Engineer: The target is a jacalin-type lectin domain-containing protein from Sistotremastrum: MPEIHGTLFLDGKNLAGNFQLNPIKTFVFDGSIGTAIIKESIHTPAVLIYENENQLRGVHKFQAVFGHTQVTVTIDDGVKFSGKINKPFGPIITAHGEGRWATYHPAAQTTLTVQESDN

The starting nanobody, numbered sequentially like the target, is: QVQLQESGGGSVQAGGSLKLSCAASGRTSSTYDMGWFRQAPGQDREFVATIYESGSTKYADSVKGRFTISRDNAKNTGYLQMNSLKPEDTAVYYCAAGFLRRGSARDFSTYWGQGTQVTVSS

Co-folded model of the target and the binder:
């Protein structure tokens, strides 16, 4: 089963994933869960598991399981991504939502990307 | 204000080896993925290899088993060890890196190096 490494995000009801196949091709899942479950934001390394790149498009329903050591997102076509969490949420929580895949390529930029923000 | 600088290119005979380096400078973080691409004259730029921050790797089929990508996060440097080189590997090799900012799945940037020539003679 193919894997793409990336990052899992949770902020309020927004559940998202960024999965970079290589530096010029990135798949982003933008989802929303029905209720806010966690007051803290999550930003953690994640692994996407899929069968076919054609699954990484369109609108999908999903289930998110907030376990003791990880969050697992299972999309309605069997695509999954999961990431570790450092702080358990108490009992295991299951949430449902809907989200959408988008594919990003670097724009055909005329110049190299310059710094945009102060680090 | 991230800059990537490739080094290690040159000429070798078929069957030889080269090791490319890609040093990242500027205001970088350790949270990035790095990859190598190559472009032969008259061809499109093609994917060669990528290494995730986790250390996991992916390779193009044409280089699998001959090339090894690695990284040293403390030095913000990536490497491409190229063994068993063939004339078909002749190209300009480009390093690319993708940086993801905290807080948004869409807040990322991709940077390219200037390229280093690799020439493999028969």
């Amino acid at each position: 089963m193919p894997e793409i490494h990336g990052t899992l995000f949770l902020d309020g009801k927004n559940l998202a994933g960024n999965f970079q196949l290589n530096p010029i091709k990135t798949f982003v899942f933008d989802g929303s869960i029905g209720t806010a479950i966690i007051k803290e934001s999550i930003h953690t390394p994640a692994v996407l598991i899929y069968e076919n790149e054609n699954q990484l498009r369109g609108v999908h329903k999903f289930q998110a399981v907030f376990g003791h050591t990880q969050v697992t997102v299972t999309i309605d076509d069997g695509v999954k991504f999961s990431g570790k969490i450092n702080k358990p949420f108490g009992p295991i929580i299951t949430a449902h939502g809907e989200g959408r895949w988008a594919t990003y390529h670097p724009a055909a930029q005329t110049t190299l990307t310059v710094q945009e923000s102060d680090n | 204000q991230v800059q990537l600088q490739e080094s290690g290119g040159g000429s070798v005979q078929a069957g030889g080896s080269l090791k490319l380096s890609c040093a990242a400078s500027g205001r970088t973080s350790s949270t990035y993925d790095m990859g190598w691409f190559r472009q032969a004259p008259g061809q499109d730029r093609e994917f060669v290899a990528t290494i995730y921050e986790s250390g996991s790797t992916k390779y193009a089929d044409s280089v699998k088993g001959r090339f090894t990508i690695s990284r040293d996060n403390a030095k913000n440097t990536g490497y491409l060890q190229m063994n068993s080189l063939k004339p078909e590997d002749t190209a300009v090799y480009y390093c690319a890196a993708g940086f993801l900012r905290r807080g948004s799945a869409r807040d990322f940037s991709t940077y390219w190096g200037q390229g280093t020539q690799v020439t493999v003679s028969s």

Where does it sit?

Analyst: Mostly on target strands bearing His5, Phe9, Asn18 and Gln20 to Asn22, and the loop at Pro23 and Ile24. The binder's three CDR loops and framework aromatics all take part. Every structure and binding effect here comes from a prediction model, not a laboratory test.

Engineer: What do the binder swaps R27K, S54T and R101G do?

Analyst: They are predicted to diminish binding sharply, leaving no reliable pose. In CDR2, Ser54 hydrogen-bonds to target His5, and in CDR3, Arg101 does so to target Ser117. Glycine cannot make that side-chain bond, though blame cannot be assigned.

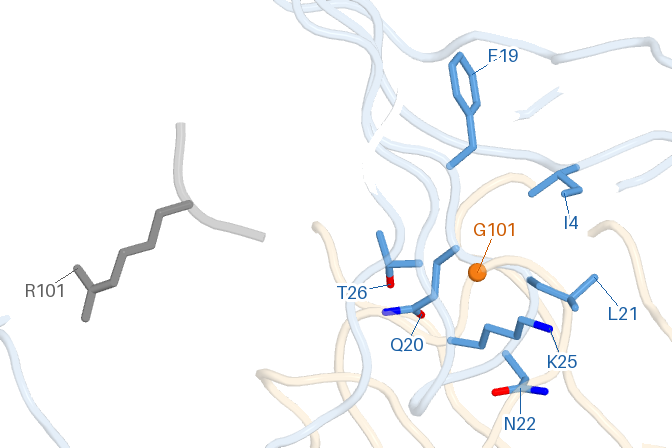
R101G near target Gln20, Leu21 and Asn22, with the old side chain gray, the new orange and target residues blue. In every panel, a dashed line is a polar contact in that particular model; the discussion ignores those that don't recur across predictions.

Engineer: And R27S, F108Y and T110G?

Analyst: The calculation strongly disfavors them and finds no convincing placement. In the starting CDR3, Phe108 rests against target Thr26 and Tyr104, while Thr110 contacts target Pro23 and hydrogen-bonds to its backbone. Glycine removes that anchoring side chain.

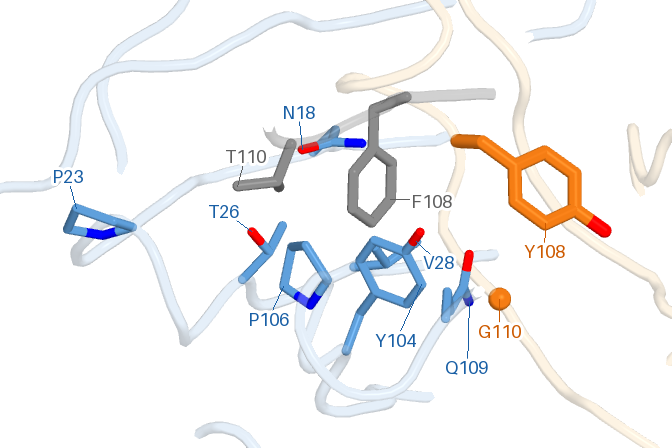
F108Y and T110G near target Pro23, Thr26 and Tyr104.

Engineer: How about Y52H, A96V and L100T?

Analyst: These are predicted to be highly damaging, with the pose uncertain. Binder Tyr52 lies on target His5, Ala96 on target Pro23, and Leu100 across target Thr7, Phe9 and Asn18. Smaller, more polar residues at 52 and 100 may cover those surfaces poorly.

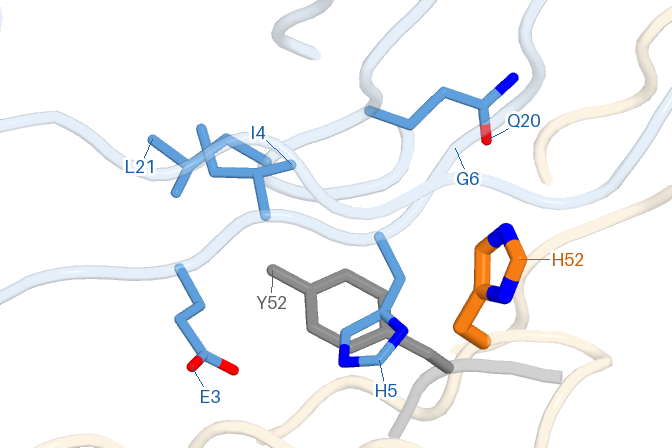
Y52H near target His5, Gln20 and Leu21.

Engineer: The next step combines R27N, T50L and Y52F.

Analyst: It is expected to reduce affinity greatly, and no dependable complex emerges. Phenylalanine lacks the hydroxyl of binder Tyr52, which hydrogen-bonds to the target backbone at Gln20 and Leu21. Leucine might also crowd target Leu21 to Pro23, which CDR2's Thr50 only grazes.

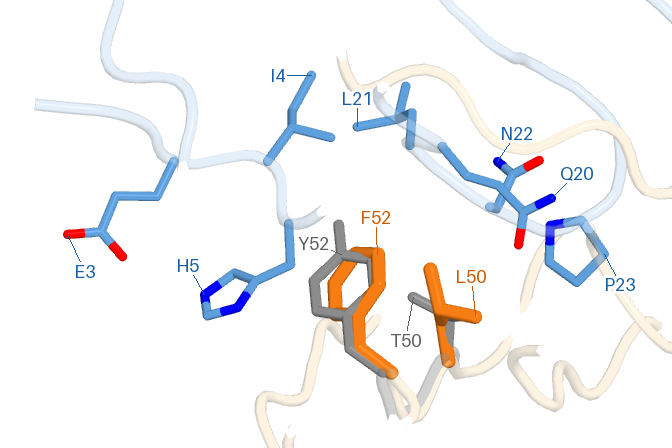
Y52F and T50L near target His5, Leu21 and Asn22.

Engineer: What about R27F, R101L and R106L?

Analyst: Trading these arginines for hydrophobic residues is predicted to be severely deleterious. The pose is unresolved, but leucine can replace neither binder Arg106's salt bridge to target Asp30 nor Arg101's hydrogen bond.

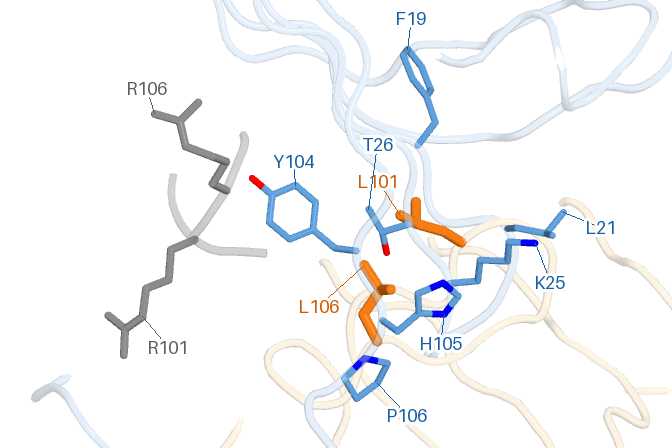
R101L and R106L near target Phe19, Thr26 and Tyr104.

Engineer: Take R102T, A105T and S109Q, all in CDR3.

Analyst: They are strongly disfavored by the calculation, without a trustworthy pose. Binder Arg102 leans on target His43, and threonine may be too short for that. Binder Ala105 meets target Phe9, while Ser109 has no stable partner.

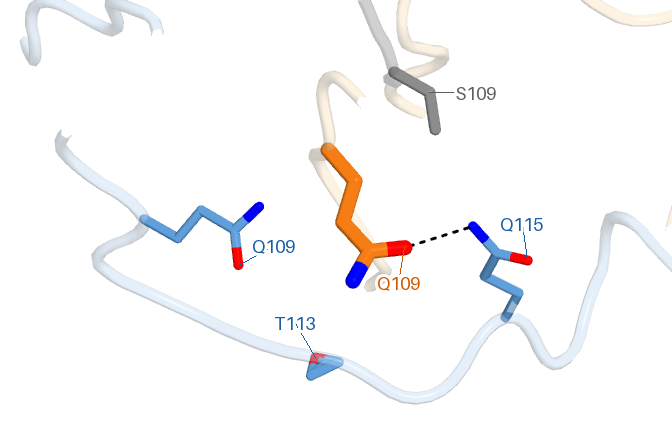
S109Q near target Gln109, Thr113 and Gln115.

Engineer: And R27D, T50S and S56D?

Analyst: This set is predicted to diminish binding greatly, with no clear placement. Binder Ser56 touches target His5, and aspartate there might repel nearby target Glu3. CDR1's Arg27 only brushes target Asp118 and Asn119; every variant replacing it fares badly, but each carries other swaps.

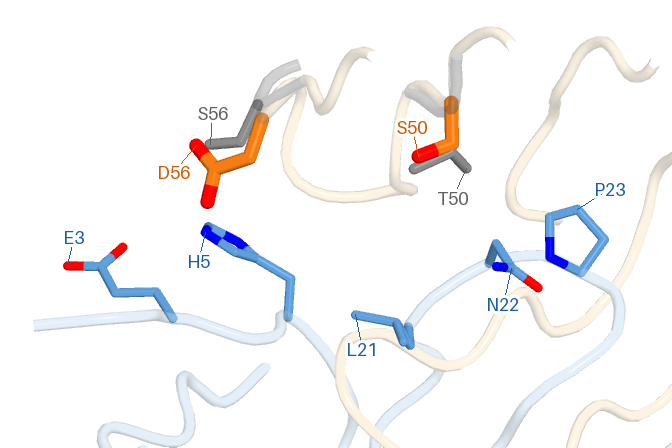
T50S and S56D near target Glu3, His5 and Leu21.

Engineer: What follows from D33N, S56Y and A105P?

Analyst: Together they are predicted to boost binding, and become the running best. In CDR1, Asp33 only rests on target Gln20; neutral Asn33, able to donate hydrogen bonds, makes one to that residue's backbone and also reaches target Asn22 and Pro23. Binder Tyr56's broad ring covers target Glu3 as well as His5. Binder Pro105 keeps alanine's Phe9 contact and backbone bond to target Asn18, adding target Ala16. The wider coverage plausibly outweighs losses such as Tyr52's bond to Gln20, but no swap earns the credit alone.

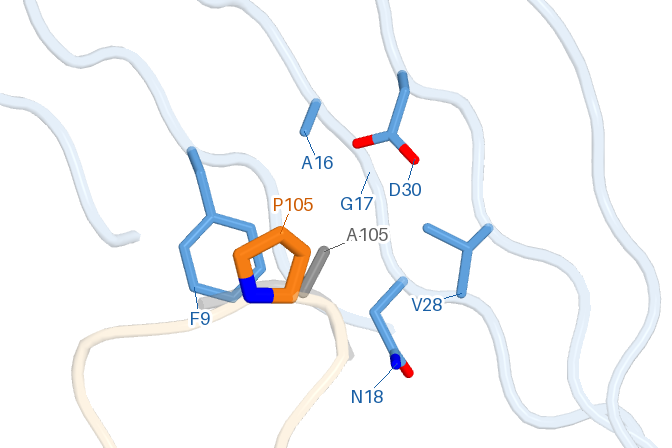
A105P near target Phe9, Ala16 and Asn18.

Engineer: From there, Y32F, G35A and P105S?

Analyst: These are expected to reduce affinity. In CDR1, Tyr32 touches target Gly6 and Gln20 and hydrogen-bonds to Asn18's backbone; Phe32 holds none of these. Binder Ser105 gives up Ala16, and Leu100 loses Thr7. Binder Ala35 sits closer against target Pro23 than glycine, apparently without compensating.

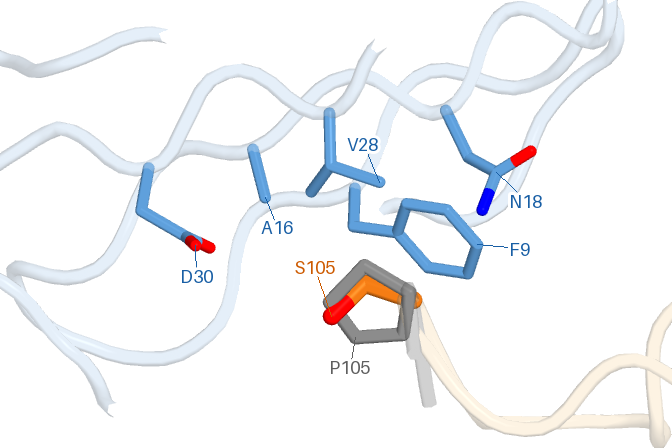
P105S near target Phe9, Ala16 and Asn18.

Engineer: Consider G98W, R106N and T110Q in CDR3.

Analyst: They are predicted to be very damaging, and the pose becomes unreliable. Tryptophan may not fit where binder Gly98 skims target Gln20 and Pro23. Asparagine forfeits the Asp30 salt bridge, and glutamine may not reproduce Thr110's hold on Pro23.

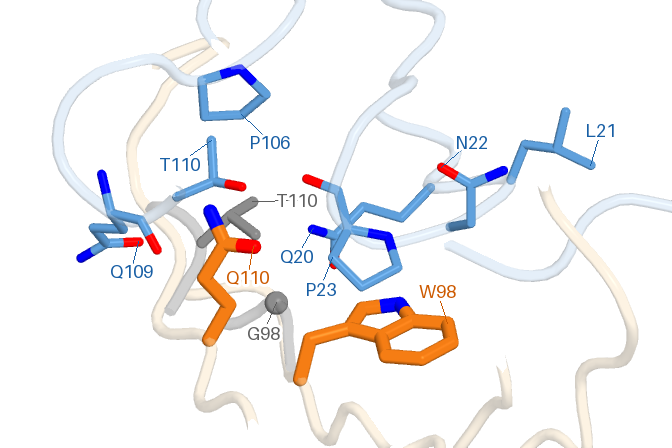
T110Q and G98W near target Gln20, Pro23 and Gln109.

Engineer: How do Y32S, Y52F and P105V compare?

Analyst: They are predicted to be neutral, so the running best stands. Binder Ser32 loses tyrosine's contacts. Phe52 drops the bond to target Leu21 but stays on target Ile4 and His5, and Val105 keeps proline's contacts. This suggests that the hydroxyls of Tyr32 and Tyr52 are dispensable here, and that compact nonpolar residues suit position 105.

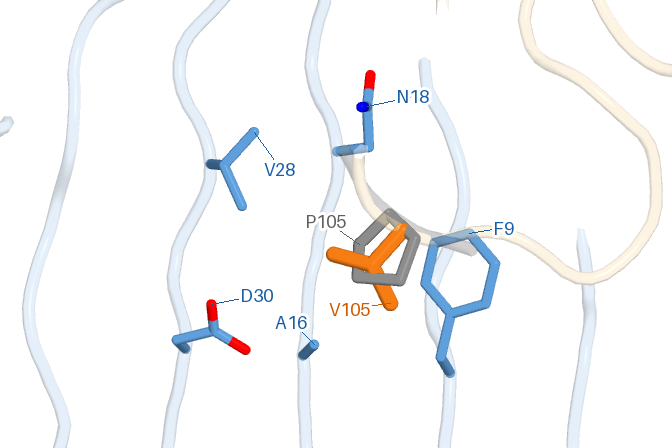
P105V near target Phe9, Ala16 and Asn18.

Engineer: And Y52I, Y56N and L100M?

Analyst: The calculation disfavors them heavily and cannot place the binder with confidence. Both CDR2 rings over target Glu3, Ile4 and His5 disappear, a plausible cause, although flexible methionine might also fit target Phe9 less well than leucine.

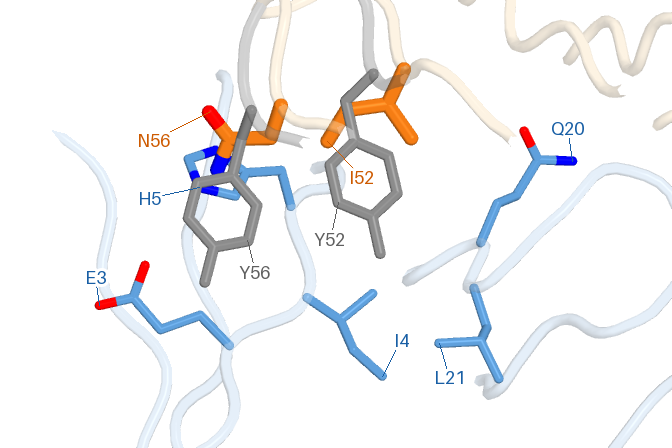
Y52I and Y56N near target Glu3, Ile4 and His5.

Engineer: What of N33R, S54G and S109P?

Analyst: They are expected to reduce affinity steeply, with no credible pose. Arginine may be too long for binder Asn33's spot beside target Gln20. Glycine removes Ser54's bond to His5, and proline could distort CDR3.

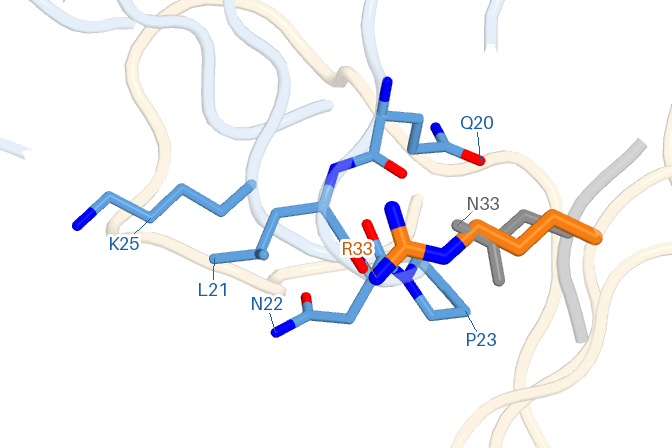
N33R near target Gln20, Asn22 and Pro23.

Engineer: Now Y32W, M34I and S109D.

Analyst: This step is predicted to be beneficial and becomes the running best. The contacts do not explain why. Binder Trp32 loses tyrosine's contacts, Ile34 only grazes target Pro23 as methionine does, and Asp109, like serine, has no steady partner. Binder Asn33 shifts its hydrogen bond from Gln20's backbone to its side chain, while losing some packing. An effect on loop shape is possible.

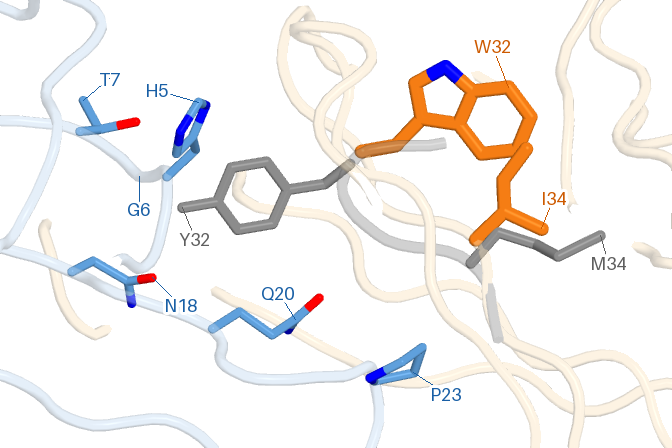
Y32W and M34I near target Gly6, Gln20 and Pro23.

Engineer: On that design, Y56F, L100H and G103K?

Analyst: They are predicted to be strongly deleterious. Binder Phe56 keeps tyrosine's contacts, and CDR3's Lys103 rests on target His43, which glycine only brushes. But binder His100 abandons leucine's packing on Thr7, Phe9 and Asn18, so a polar ring may suit that patch poorly.

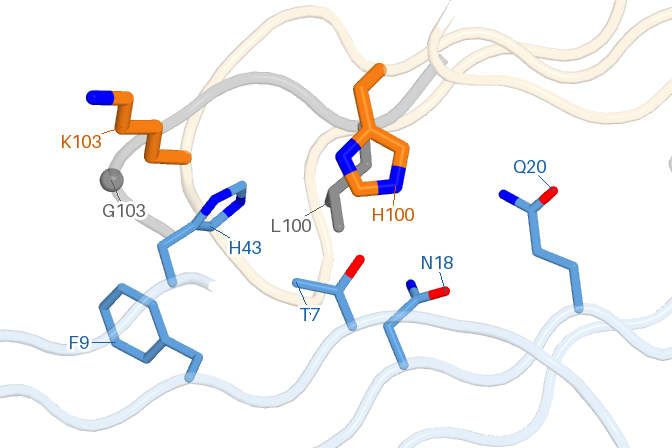
L100H and G103K near target Thr7, Phe9 and His43.

Engineer: And S30I, K58Y and G103D?

Analyst: These are predicted to diminish binding substantially. In CDR2, Lys58 hydrogen-bonds to target Glu3's backbone and touches target Leu21; tyrosine keeps only the latter contact. That loss may matter, since binder positions 30 and 103 have little or no target contact before or after.

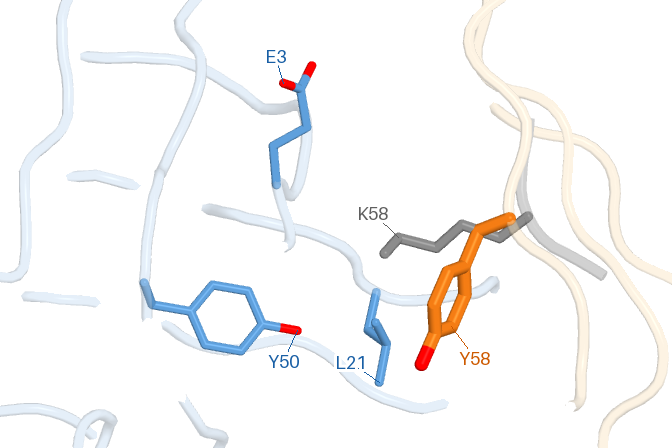
K58Y near target Glu3, Leu21 and Tyr50.

Engineer: What about Y56V, G98D and P105L?

Analyst: They are strongly disfavored by the calculation, with the pose in doubt. Valine lacks binder Tyr56's broad ring, aspartate puts a charge near target Gln20 and Pro23, and leucine may overfill the space by target Phe9 that proline and valine both fit.

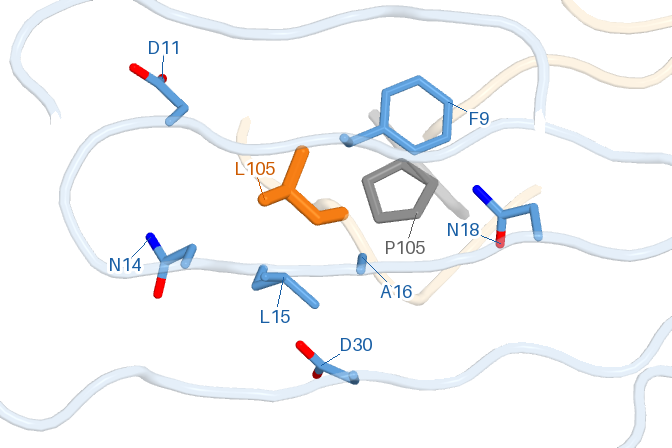
P105L near target Phe9, Ala16 and Asn18.

Engineer: Which design comes out best overall?

Analyst: The one carrying D33N, S56Y and A105P, plus Y32W, M34I and S109D. It is expected to enhance affinity greatly over the start, with a moderately confident interface: QVQLQESGGGSVQAGGSLKLSCAASGRTSSTWNIGWFRQAPGQDREFVATIYESGYTKYADSVKGRFTISRDNAKNTGYLQMNSLKPEDTAVYYCAAGFLRRGSPRDFDTYWGQGTQVTVSS

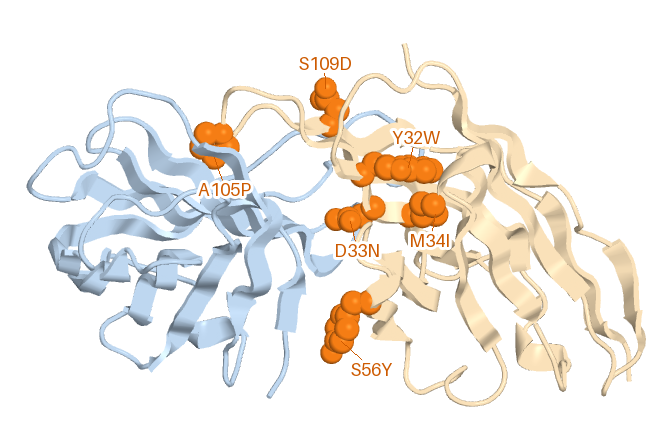
The whole final complex, with the target pale blue, the binder pale orange and side chains differing from the start as orange spheres.

Engineer: So what does this target want from a binder?

Analyst: The predictions favor aromatic rings at binder positions 52 and 56 over target Glu3 to His5, flanked by hydrogen bonds from Ser54 and Lys58. Target Phe9 suits binder Leu100 and a compact nonpolar residue at 105, proline or valine. Target Gln20 suits a neutral amide at 33, and target Asp30 a positive charge at 106. The binder's framework residues Phe37, Phe47 and Trp112, never varied, cover target Asn22 to Ile24, while binder Thr110 holds target Pro23 and binder Phe108 meets target Tyr104.

The predictions disfavor designs that strip the CDR2 rings, put polar residues at 100, add bulk or charge at 98, or remove Lys58 or Arg106. Because the swaps always come in groups, each of these preferences remains an inference.